The target is alpha-IPM isomerase from Alphaproteobacteria.

Target sequence: MTRILARGVIRAFGDDVNTDYIVPSRRKKETIDPERLRHFMFEDIEPDFFASLTDSTILCAGTNFGCGSAMEVAVTVPISAGVRAVVARSFARTYQRNAINNGLLTLKADTSALPANEEARIVEDAGEILVEAASGVTVRCDPMPEFVIDMIRHGGLLEYLKAHGRFPEQRA

Starting nanobody, numbered sequentially rather than by an antibody scheme: EVQLVESGGGLVQPGRSLTLSCAASGFNWQSYAAGWYRQAPGKQRELVAAIINSGRFIADSVKGRFTISRDNAKNSIYLQMNSLRPEDTALYYCAALPSDTKRQYWGQGTQVTVSS

The predicted pose of the binder on its target:
């Protein structure tokens, strides 16, 4: 049975997307509220980026997405802005942990073929995860353990704990 | 090597308080989700409290009596147990949820016995 993990319009970035690009440090001094900060997301790269977004977004990037200082708002701000997933060639370890814990889907894949500004869906079937763009381009992602998918579908680790009363069990 | 070492258990009278601590080595609590479990004889292990970034979970059975905290400088987490009852008697474990999904780490446990 095929499951849809996310849908959205692909918005593309390059390598080494620093958390300070995701949420500018100067703006964090004024507020920590993701609904206020989302207006400034990526503004140093693309002015008015938040205003340009539709209902749902899939971020697409190269290597080392989320590098720089570990901060939770670099995850919660994209979520507030309607980002449903990030597909990148690689992630900074602390970013990926914060993302999973807050329920943001992060997937590793060769993103070179993904078309920007196109609707896509991310689907899972029998452990295989694919990004399917509207043009027909399909990219295979690295596999993800079921318990991680389950955490993300609950909206993060805290919501998972509220529903299950235990940490997720891992399989070998 | 990752190690989790619990301390602070013991025999206490009902209504009293205890603080459990869990010191970690080989990894940093700041980067991991962590929690306290307990297991009474003949019962399933249950999660009592957890700390995840800025969020905290407390099980309904101990809500209002137990709290969890973290001290990053000492690389430790704590369980403050107030108004202890005989049904809180259990072996208490700290646990860490893996940062990279490799595996979950457990301490050896510390016994808490609440009895007259």
């Amino acid at each position: 049975m095929t499951r849809i993990l996310a849908r959205g319009v692909i918005r593309a970035f390059g390598d080494d997307v620093n958390t300070d690009y995701i949420v500018p440090s100067r703006r964090k001094k004024e507020t920590i509220d993701p609904e206020r900060l989302r207006h400034f997301m990526f503004e140093d790269i693309e002015p008015d980026f938040f205003a340009s977004l539709t209902d749902s977004t899939i971020l697409c990037a190269g290597t080392n997405f989320g590098c720089g200082s570990a901060m939770e708002v670099a995850v919660t701000v994209p979520i507030s802005a309607g980002v449903r997933a990030v597909v990148a060639r690689s992630f900074a370890r602390t970013y990926q942990r914060n993302a999973i814990n807050n329920g943001l889907l992060t997937l590793k894949a060769d993103t070179s073929a993904l078309p920007a500004n196109e609707e896509a869906r991310i689907v899972e079937d029998a452990g295989e995860i694919l990004v399917e763009a509207a043009s027909g381009v399909t990219v295979r992602c690295d596999p993800m353990p079921e318990f991680v998918i389950d955490m993300i579908r609950h909206g993060g680790l805290l919501e998972y704990l509220k529903a299950h009363g235990r940490f997720p069990e891992q399989r070998a | 090597e990752v190690q989790l070492v619990e301390s602070g258990g013991g025999l206490v009278q009902p209504g009293r308080s205890l603080t459990l601590s869990c010191a970690a080595s080989g990894f940093n609590w700041q980067s991991y989700a962590a929690g306290w479990y307990r297991q009474a004889p003949g019962k399933q292990r249950e999660l009592v409290a957890a700390i995840i970034n800025s969020g905290r979970f407390i099980a309904d059975s101990v809500k209002g009596r137990f709290t969890i905290s973290r001290d990053n400088a000492k690389n430790s987490i704590y369980l403050q147990m107030n108004s202890l009852r005989p049904e809180d008697t259990a072996l208490y474990y700290c646990a860490a949820l893996p940062s990279d999904t490799k595996r979950q780490y457990w301490g050896q446990g510390t016994q808490v016995t609440v009895s007259s």

All structures and binding outcomes here are computer predictions, not measurements.

The first candidate changes the binder's phenylalanine 57 to isoleucine in CDR2, where the ring rests against the target's helical Leu161 and Lys162. With this replacement, predicted binding weakens. No reliable pose emerges, so any reason is tentative, but a branched aliphatic group may cover these side chains less well than a flat ring.

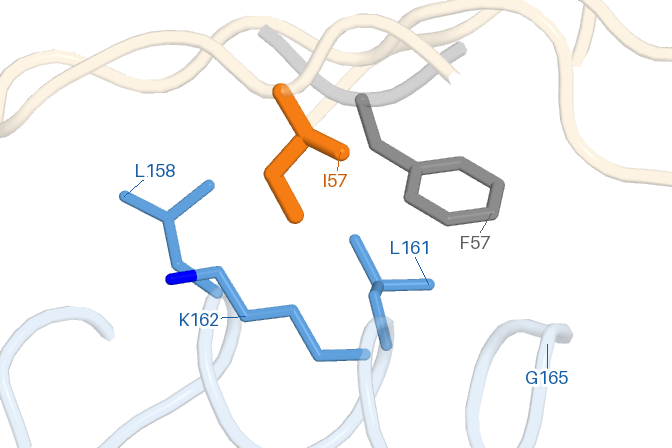
Phenylalanine 57 to isoleucine, with the old side chain in gray, the new one in orange, and the target's Leu158, Leu161, Lys162 and Gly165 in blue. Throughout, dashed lines are the polar contacts of just the one model drawn; the discussion ignores those that don't recur across predictions.

Next comes isoleucine 52 to glycine, at a CDR2 position nestled among the target's Asn101, Leu157, Leu158 and Leu161. Where this replacement is made, the binder's modelled affinity slips below that of the start. The new pose is uncertain, but removing the side chain probably leaves a hydrophobic patch uncovered.

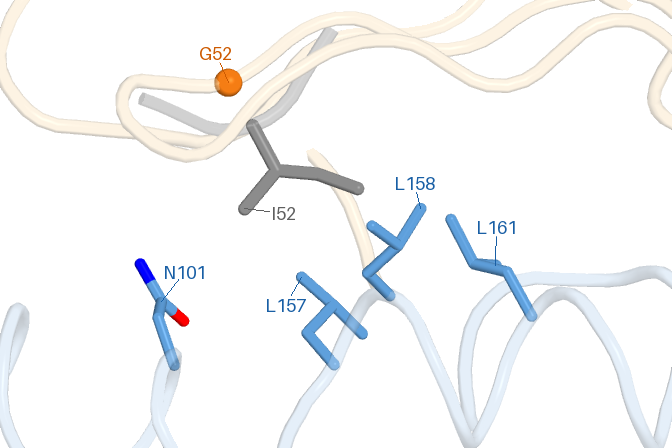
Isoleucine 52 to glycine, overlaid on the earlier design's pose, with the target's Asn101, Leu157, Leu158 and Leu161.

Again from the start, phenylalanine 57 to serine replaces the ring lying on the target's Leu161 and Lys162. Against this target, the change is predicted to be unfavorable. The binder cannot be placed with confidence, though a small polar residue presumably offers little to leucine or to the carbon stem of lysine.

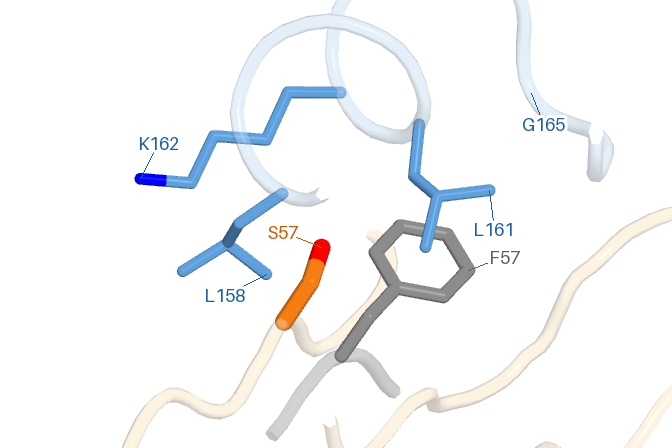
Phenylalanine 57 to serine, beside the target's Leu158, Leu161 and Lys162.

In CDR1, tyrosine 32 to leucine alters a residue that leans on the target's Arg97. With leucine here, computed binding improves, and this becomes the best design so far. Leu32 only grazes the target's Arg97, Asn101 and Leu157. The binder also loses the backbone hydrogen bond from Ser31 to target Arg97 and the packing of Ile52 against target Leu161, so the contacts do not explain the gain.

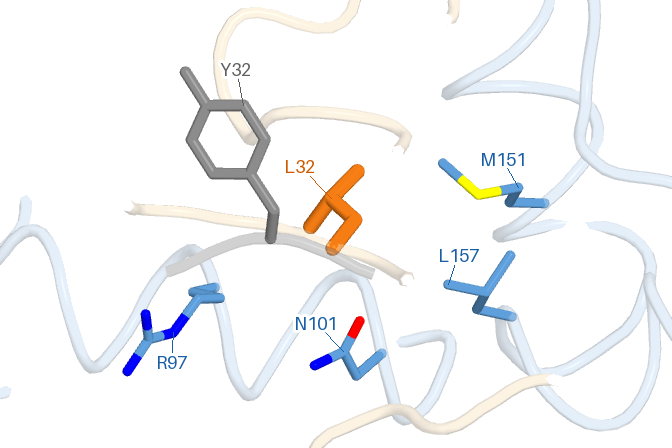
Tyrosine 32 to leucine, with the old binder overlaid on the new pose, near the target's Arg97, Asn101 and Leu157.

The next candidate pairs alanine 33 to methionine in CDR1 with alanine 96 to valine in CDR3. Ala33 sits against Phe167 in a target loop, while Ala96 only brushes it. Where both replacements are made, predicted affinity drops, and the alanines stay. There is no dependable pose to inspect. Extra bulk may crowd the target's ring, but neither replacement can be singled out.

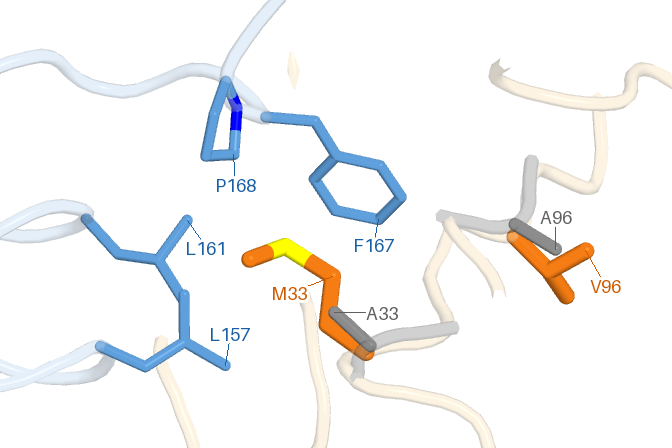
Alanine 33 to methionine and alanine 96 to valine, with the target's Leu157, Leu161, Phe167 and Pro168.

Alanine 33 to tyrosine now comes with alanine 34 to isoleucine. Both CDR1 alanines meet the target's Phe167, the first closely and the second faintly. The pair is modelled as strongly unfavorable relative to the best design so far. The pose is again unresolved. Both candidates that enlarge position 33 lose ground, which suggests limited room there, although each carries a second replacement.

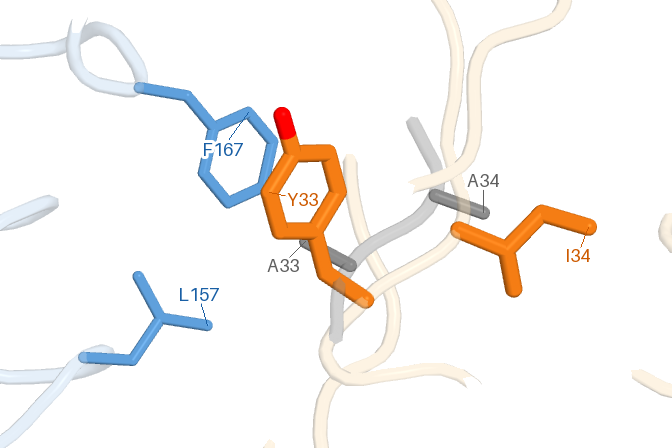
Alanine 33 to tyrosine and alanine 34 to isoleucine, near the target's Leu157 and Phe167.

In CDR3, leucine 97 to phenylalanine is combined with glutamine 104 to leucine. Leu97 lies against the target's Phe167 and Pro168, while Gln104 hydrogen-bonds to the backbone of both and rests on Phe167. With these replacements, predicted binding improves, and both are carried forward.

Phe97 keeps the old contacts and also reaches the target's Phe147, Met151 and Leu157. Leu104 stays on target Phe167 without the hydrogen bonds. Nearby, the binder's Ser99 gains packing with target Ile100 and a hydrogen bond to target Asn101, and its Asp100 forms a salt bridge with target Arg93. The larger ring plausibly fills a hydrophobic hollow, though neither replacement is tested alone.

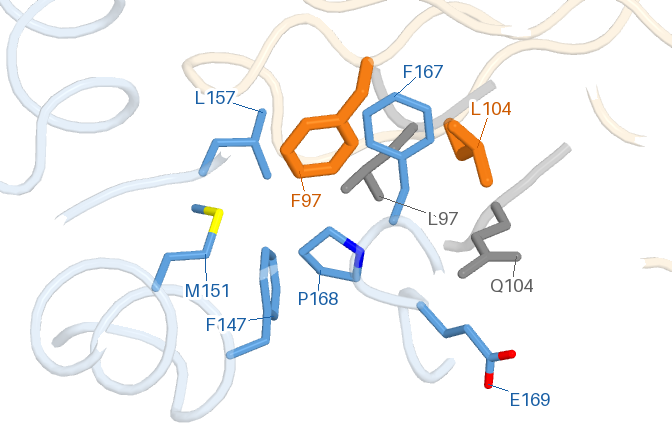
Leucine 97 to phenylalanine and glutamine 104 to leucine, among the target's Phe147, Met151, Leu157, Phe167 and Pro168.

Alanine 34 to leucine is then tried with serine 99 to methionine. Ala34 skims the target's Phe167, and Ser99 touches the target's Ile100 while hydrogen-bonding to its Asn101 and the backbone of its Arg97. Where these replacements are made, computed affinity is roughly preserved, and neither is adopted. Leu34 remains marginal, Met99 lies along target Arg97 and Ile100, and the binder's Lys102 loses its contacts with target Pro145 and Gln170. Added nonpolar contact may offset the lost hydrogen bonds.

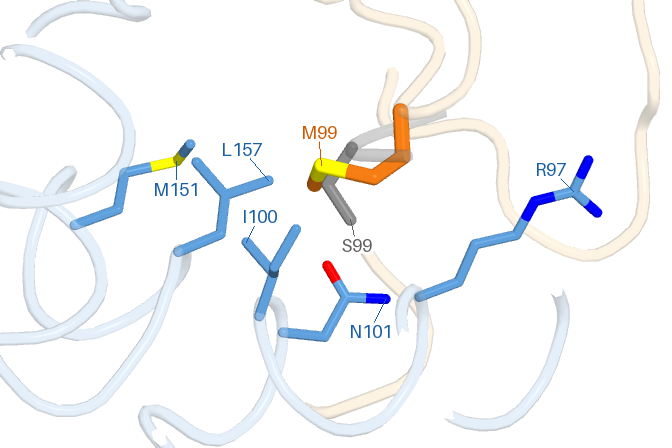
Serine 99 to methionine, with the target's Arg97, Ile100 and Asn101.

Another candidate joins alanine 34 to valine with alanine 50 to leucine. Ala50, in CDR2, presses on the same target Phe167 that Ala34 scarcely reaches. For this target, the combination is predicted to be highly unfavorable, and it yields no trustworthy pose. Leucine at 50 may intrude on the space for the target's ring, but a beta-branched residue at 34 could also disturb the binder's fold.

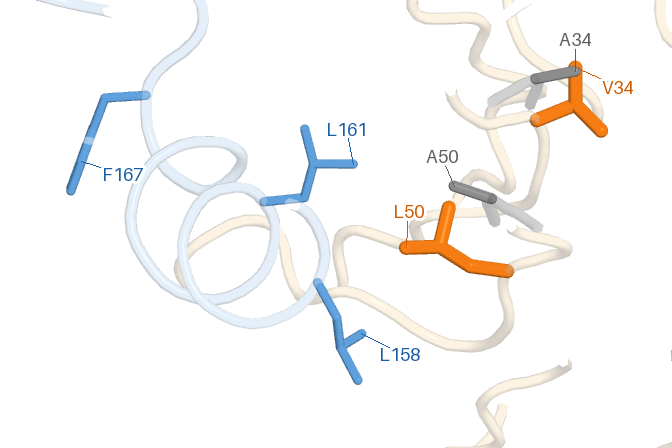
Alanine 50 to leucine and alanine 34 to valine, near the target's Leu158, Leu161 and Phe167.

Serine 31 to aspartate puts a charge at a CDR1 position that lightly touches the target's Arg97 and Asn101. With aspartate, modelled binding holds steady, and serine is retained. Asp31 makes only glancing contact with the target's Ala70, Thr94 and Arg97. No salt bridge appears, which may be why the charge adds nothing.

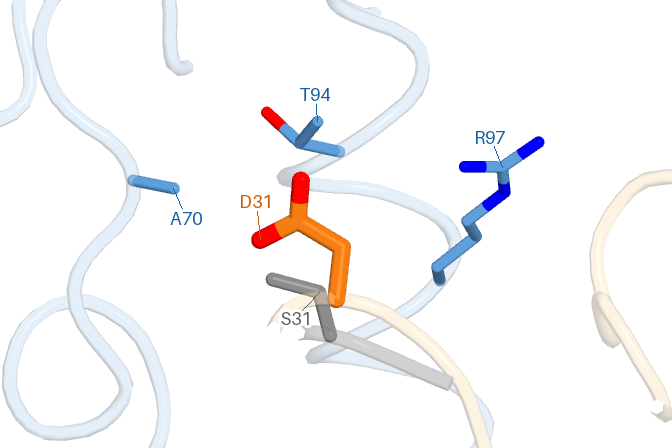
Serine 31 to aspartate, beside the target's Ala70, Thr94 and Arg97.

Serine 31 to tyrosine is next paired with phenylalanine 57 to serine. The old serine brushes the target's Arg97 and Asn101, and the old ring covers its Leu161 and Lys162. Where both are replaced, expected affinity slips. Tyr31 hydrogen-bonds to the backbone of target Ala70 and lies against that residue and Asn98. Ser57 hardly reaches target Leu158 and Leu161, and the binder's Lys102 loses its backbone hydrogen bond to target Gln170. Since serine alone at 57 is unfavorable in the starting design, the missing ring is the likelier cause.

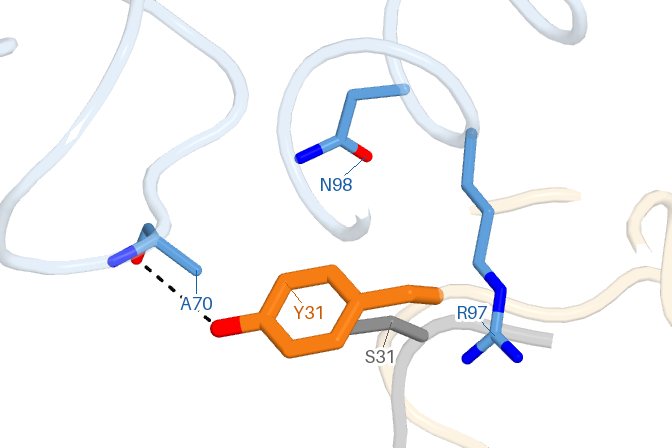
Serine 31 to tyrosine, with the target's Ala70, Arg97 and Asn98.

Three replacements come together: isoleucine 52 to valine, asparagine 53 to serine and serine 99 to tryptophan. Ile52 sits among the target's Asn101 and helical leucines, Asn53 hydrogen-bonds to its Glu72, and Ser99 engages its Arg97, Ile100 and Asn101. The set has essentially no effect on predicted binding and is not kept.

Val52 still meets target Leu157 and Leu158, Ser53 gives up target Glu72, and Trp99 spreads over target Gln96, Arg97 and Ile100. Elsewhere, the binder's Phe97 and Lys102 part from target Met151 and Pro145 respectively, and its Asp100 loses a salt bridge to target Arg97. The broad indole may compensate for these losses.

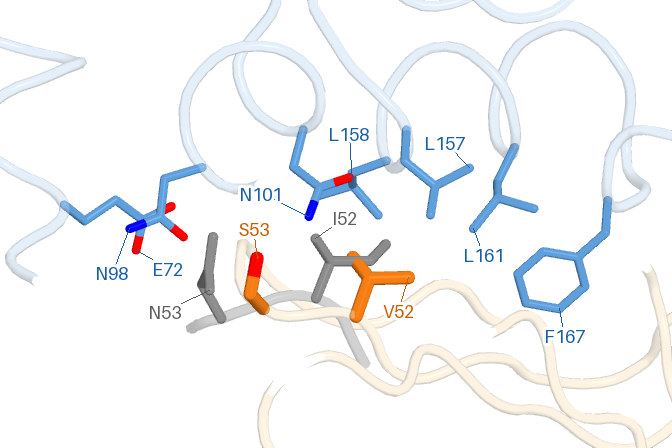
Isoleucine 52 to valine and asparagine 53 to serine, with the target's Glu72, Asn101, Leu157 and Leu158.

The following candidate combines glycine 55 to glutamine, lysine 102 to alanine and leucine 104 to lysine. Gly55 in CDR2 just reaches the target's Leu158. In CDR3, Lys102 lies across the target's Pro145, Phe147 and Val148 with a backbone hydrogen bond to its Gln170, and Leu104 rests on its Phe167. With all three, computed binding improves, giving a new best design so far.

Gln55 now settles against target Leu158, while Ala102 keeps only target Phe147. Lys104 holds target Phe167 and hydrogen-bonds to the backbone of target Pro168, as suits a long carbon stem with a polar tip. The binder's Ser31 and Ser99 also gain contact with target Thr94 and Met151 respectively. Any of these changes may contribute, and their shares cannot be separated.

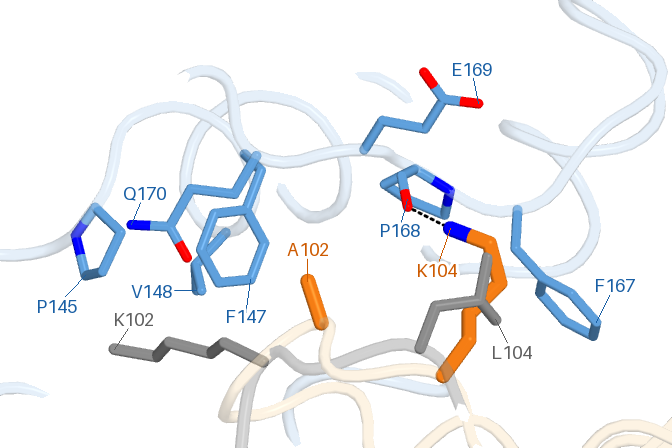
Lysine 102 to alanine and leucine 104 to lysine, with the target's Pro145, Phe147, Phe167, Pro168 and Gln170.

On this design, phenylalanine 57 to threonine exchanges the ring against the target's Leu161 and Lys162 for a short, hydroxyl-bearing side chain. Where this replacement is made, predicted affinity falls sharply. Thr57 only skims target Leu158 and Lys162, although the binder's Ile52 picks up target Leu161. Like isoleucine and serine, threonine probably lacks the breadth to cover this helix surface.

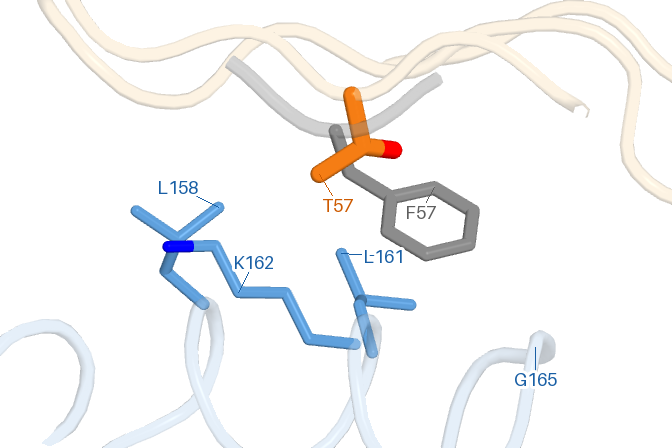
Phenylalanine 57 to threonine, beside the target's Leu158, Leu161 and Lys162.

Serine 31 to phenylalanine enlarges a residue that now sits against the target's Thr94. The modelled effect on binding is about neutral, so serine stays. Phe31 meets target Ala70 instead, and the binder's Pro98 gains a backbone hydrogen bond to target Arg97. However, its Ala33 loses target Phe167, and its Ser99 loses target Ile100 and Met151. The gains and losses seem to cancel.

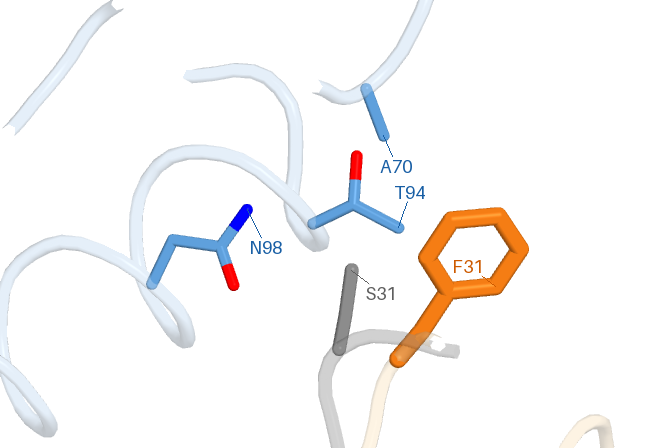
Serine 31 to phenylalanine, near the target's Ala70, Thr94 and Asn98.

Serine 99 to glycine removes a side chain that touches the target's Ile100 and Met151 and hydrogen-bonds to its Asn101. With glycine, predicted binding weakens. Gly99 has only faint contact with target Ile100, Asn101, Phe147 and Val148. The binder's Ala102 gains target Glu169, but its Ala33 and Ile52 lose target Phe167 and Asn101 respectively. Because candidates carrying methionine or tryptophan here hold level, the cost probably reflects lost packing or a looser loop more than the hydroxyl itself.

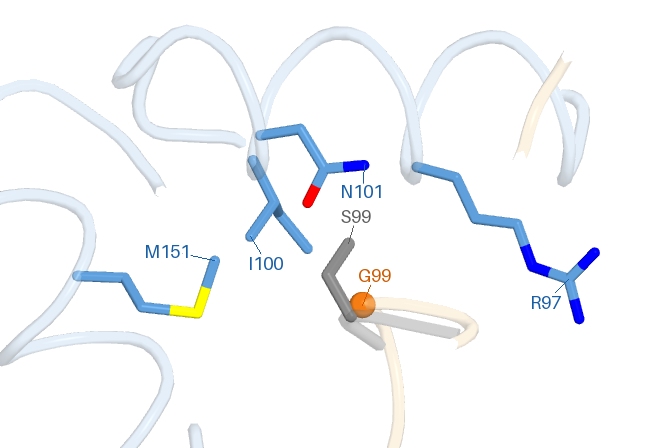
Serine 99 to glycine, with the target's Arg97, Ile100, Asn101 and Met151.

The best design overall carries tyrosine 32 to leucine, glycine 55 to glutamine, leucine 97 to phenylalanine, lysine 102 to alanine and glutamine 104 to lysine. It is predicted to bind far better than the start, with a confidently modelled interface.

Final sequence: EVQLVESGGGLVQPGRSLTLSCAASGFNWQSLAAGWYRQAPGKQRELVAAIINSQRFIADSVKGRFTISRDNAKNSIYLQMNSLRPEDTALYYCAAFPSDTARKYWGQGTQVTVSS

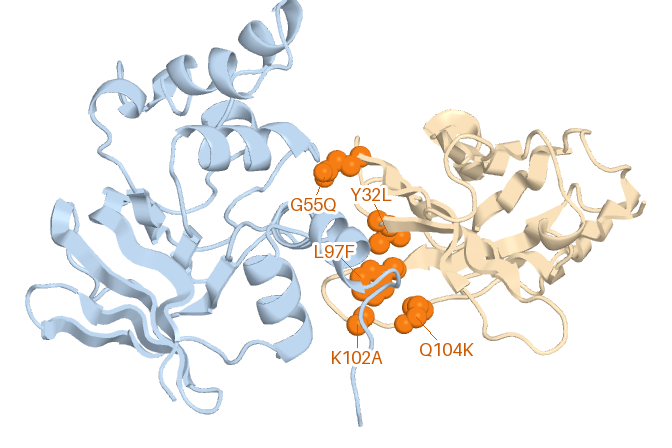
The whole final complex, with the target in pale blue, the binder in pale orange and the side chains that differ from the start as orange spheres.

The predictions favor a binder that surrounds the target's Phe167, using small alanines at 33 and 50, framework Tyr37 and Leu47, and an aromatic ring at 97. Lysine at 104 suits the same target loop by combining packing with a hydrogen bond to its backbone. Along the target's helix from Leu157 to Lys162, they favor phenylalanine at binder position 57 and a branched hydrophobic residue at 52. Leucine is preferred to tyrosine at 32, while the support for Gln55, Phe97, Ala102 and Lys104 comes only from combined replacements.

Around this core, the binder's Asn53 and Ser54 hydrogen-bond to target Glu72, and its Asp100 pairs with target Arg93 and Arg97. Binder position 99 appears to need a side chain against target Ile100, whereas 31 tolerates varied chemistry. The predictions argue against glycine at 52 or 99, against losing the ring at 57 and, less certainly, against added bulk at 33 or 50.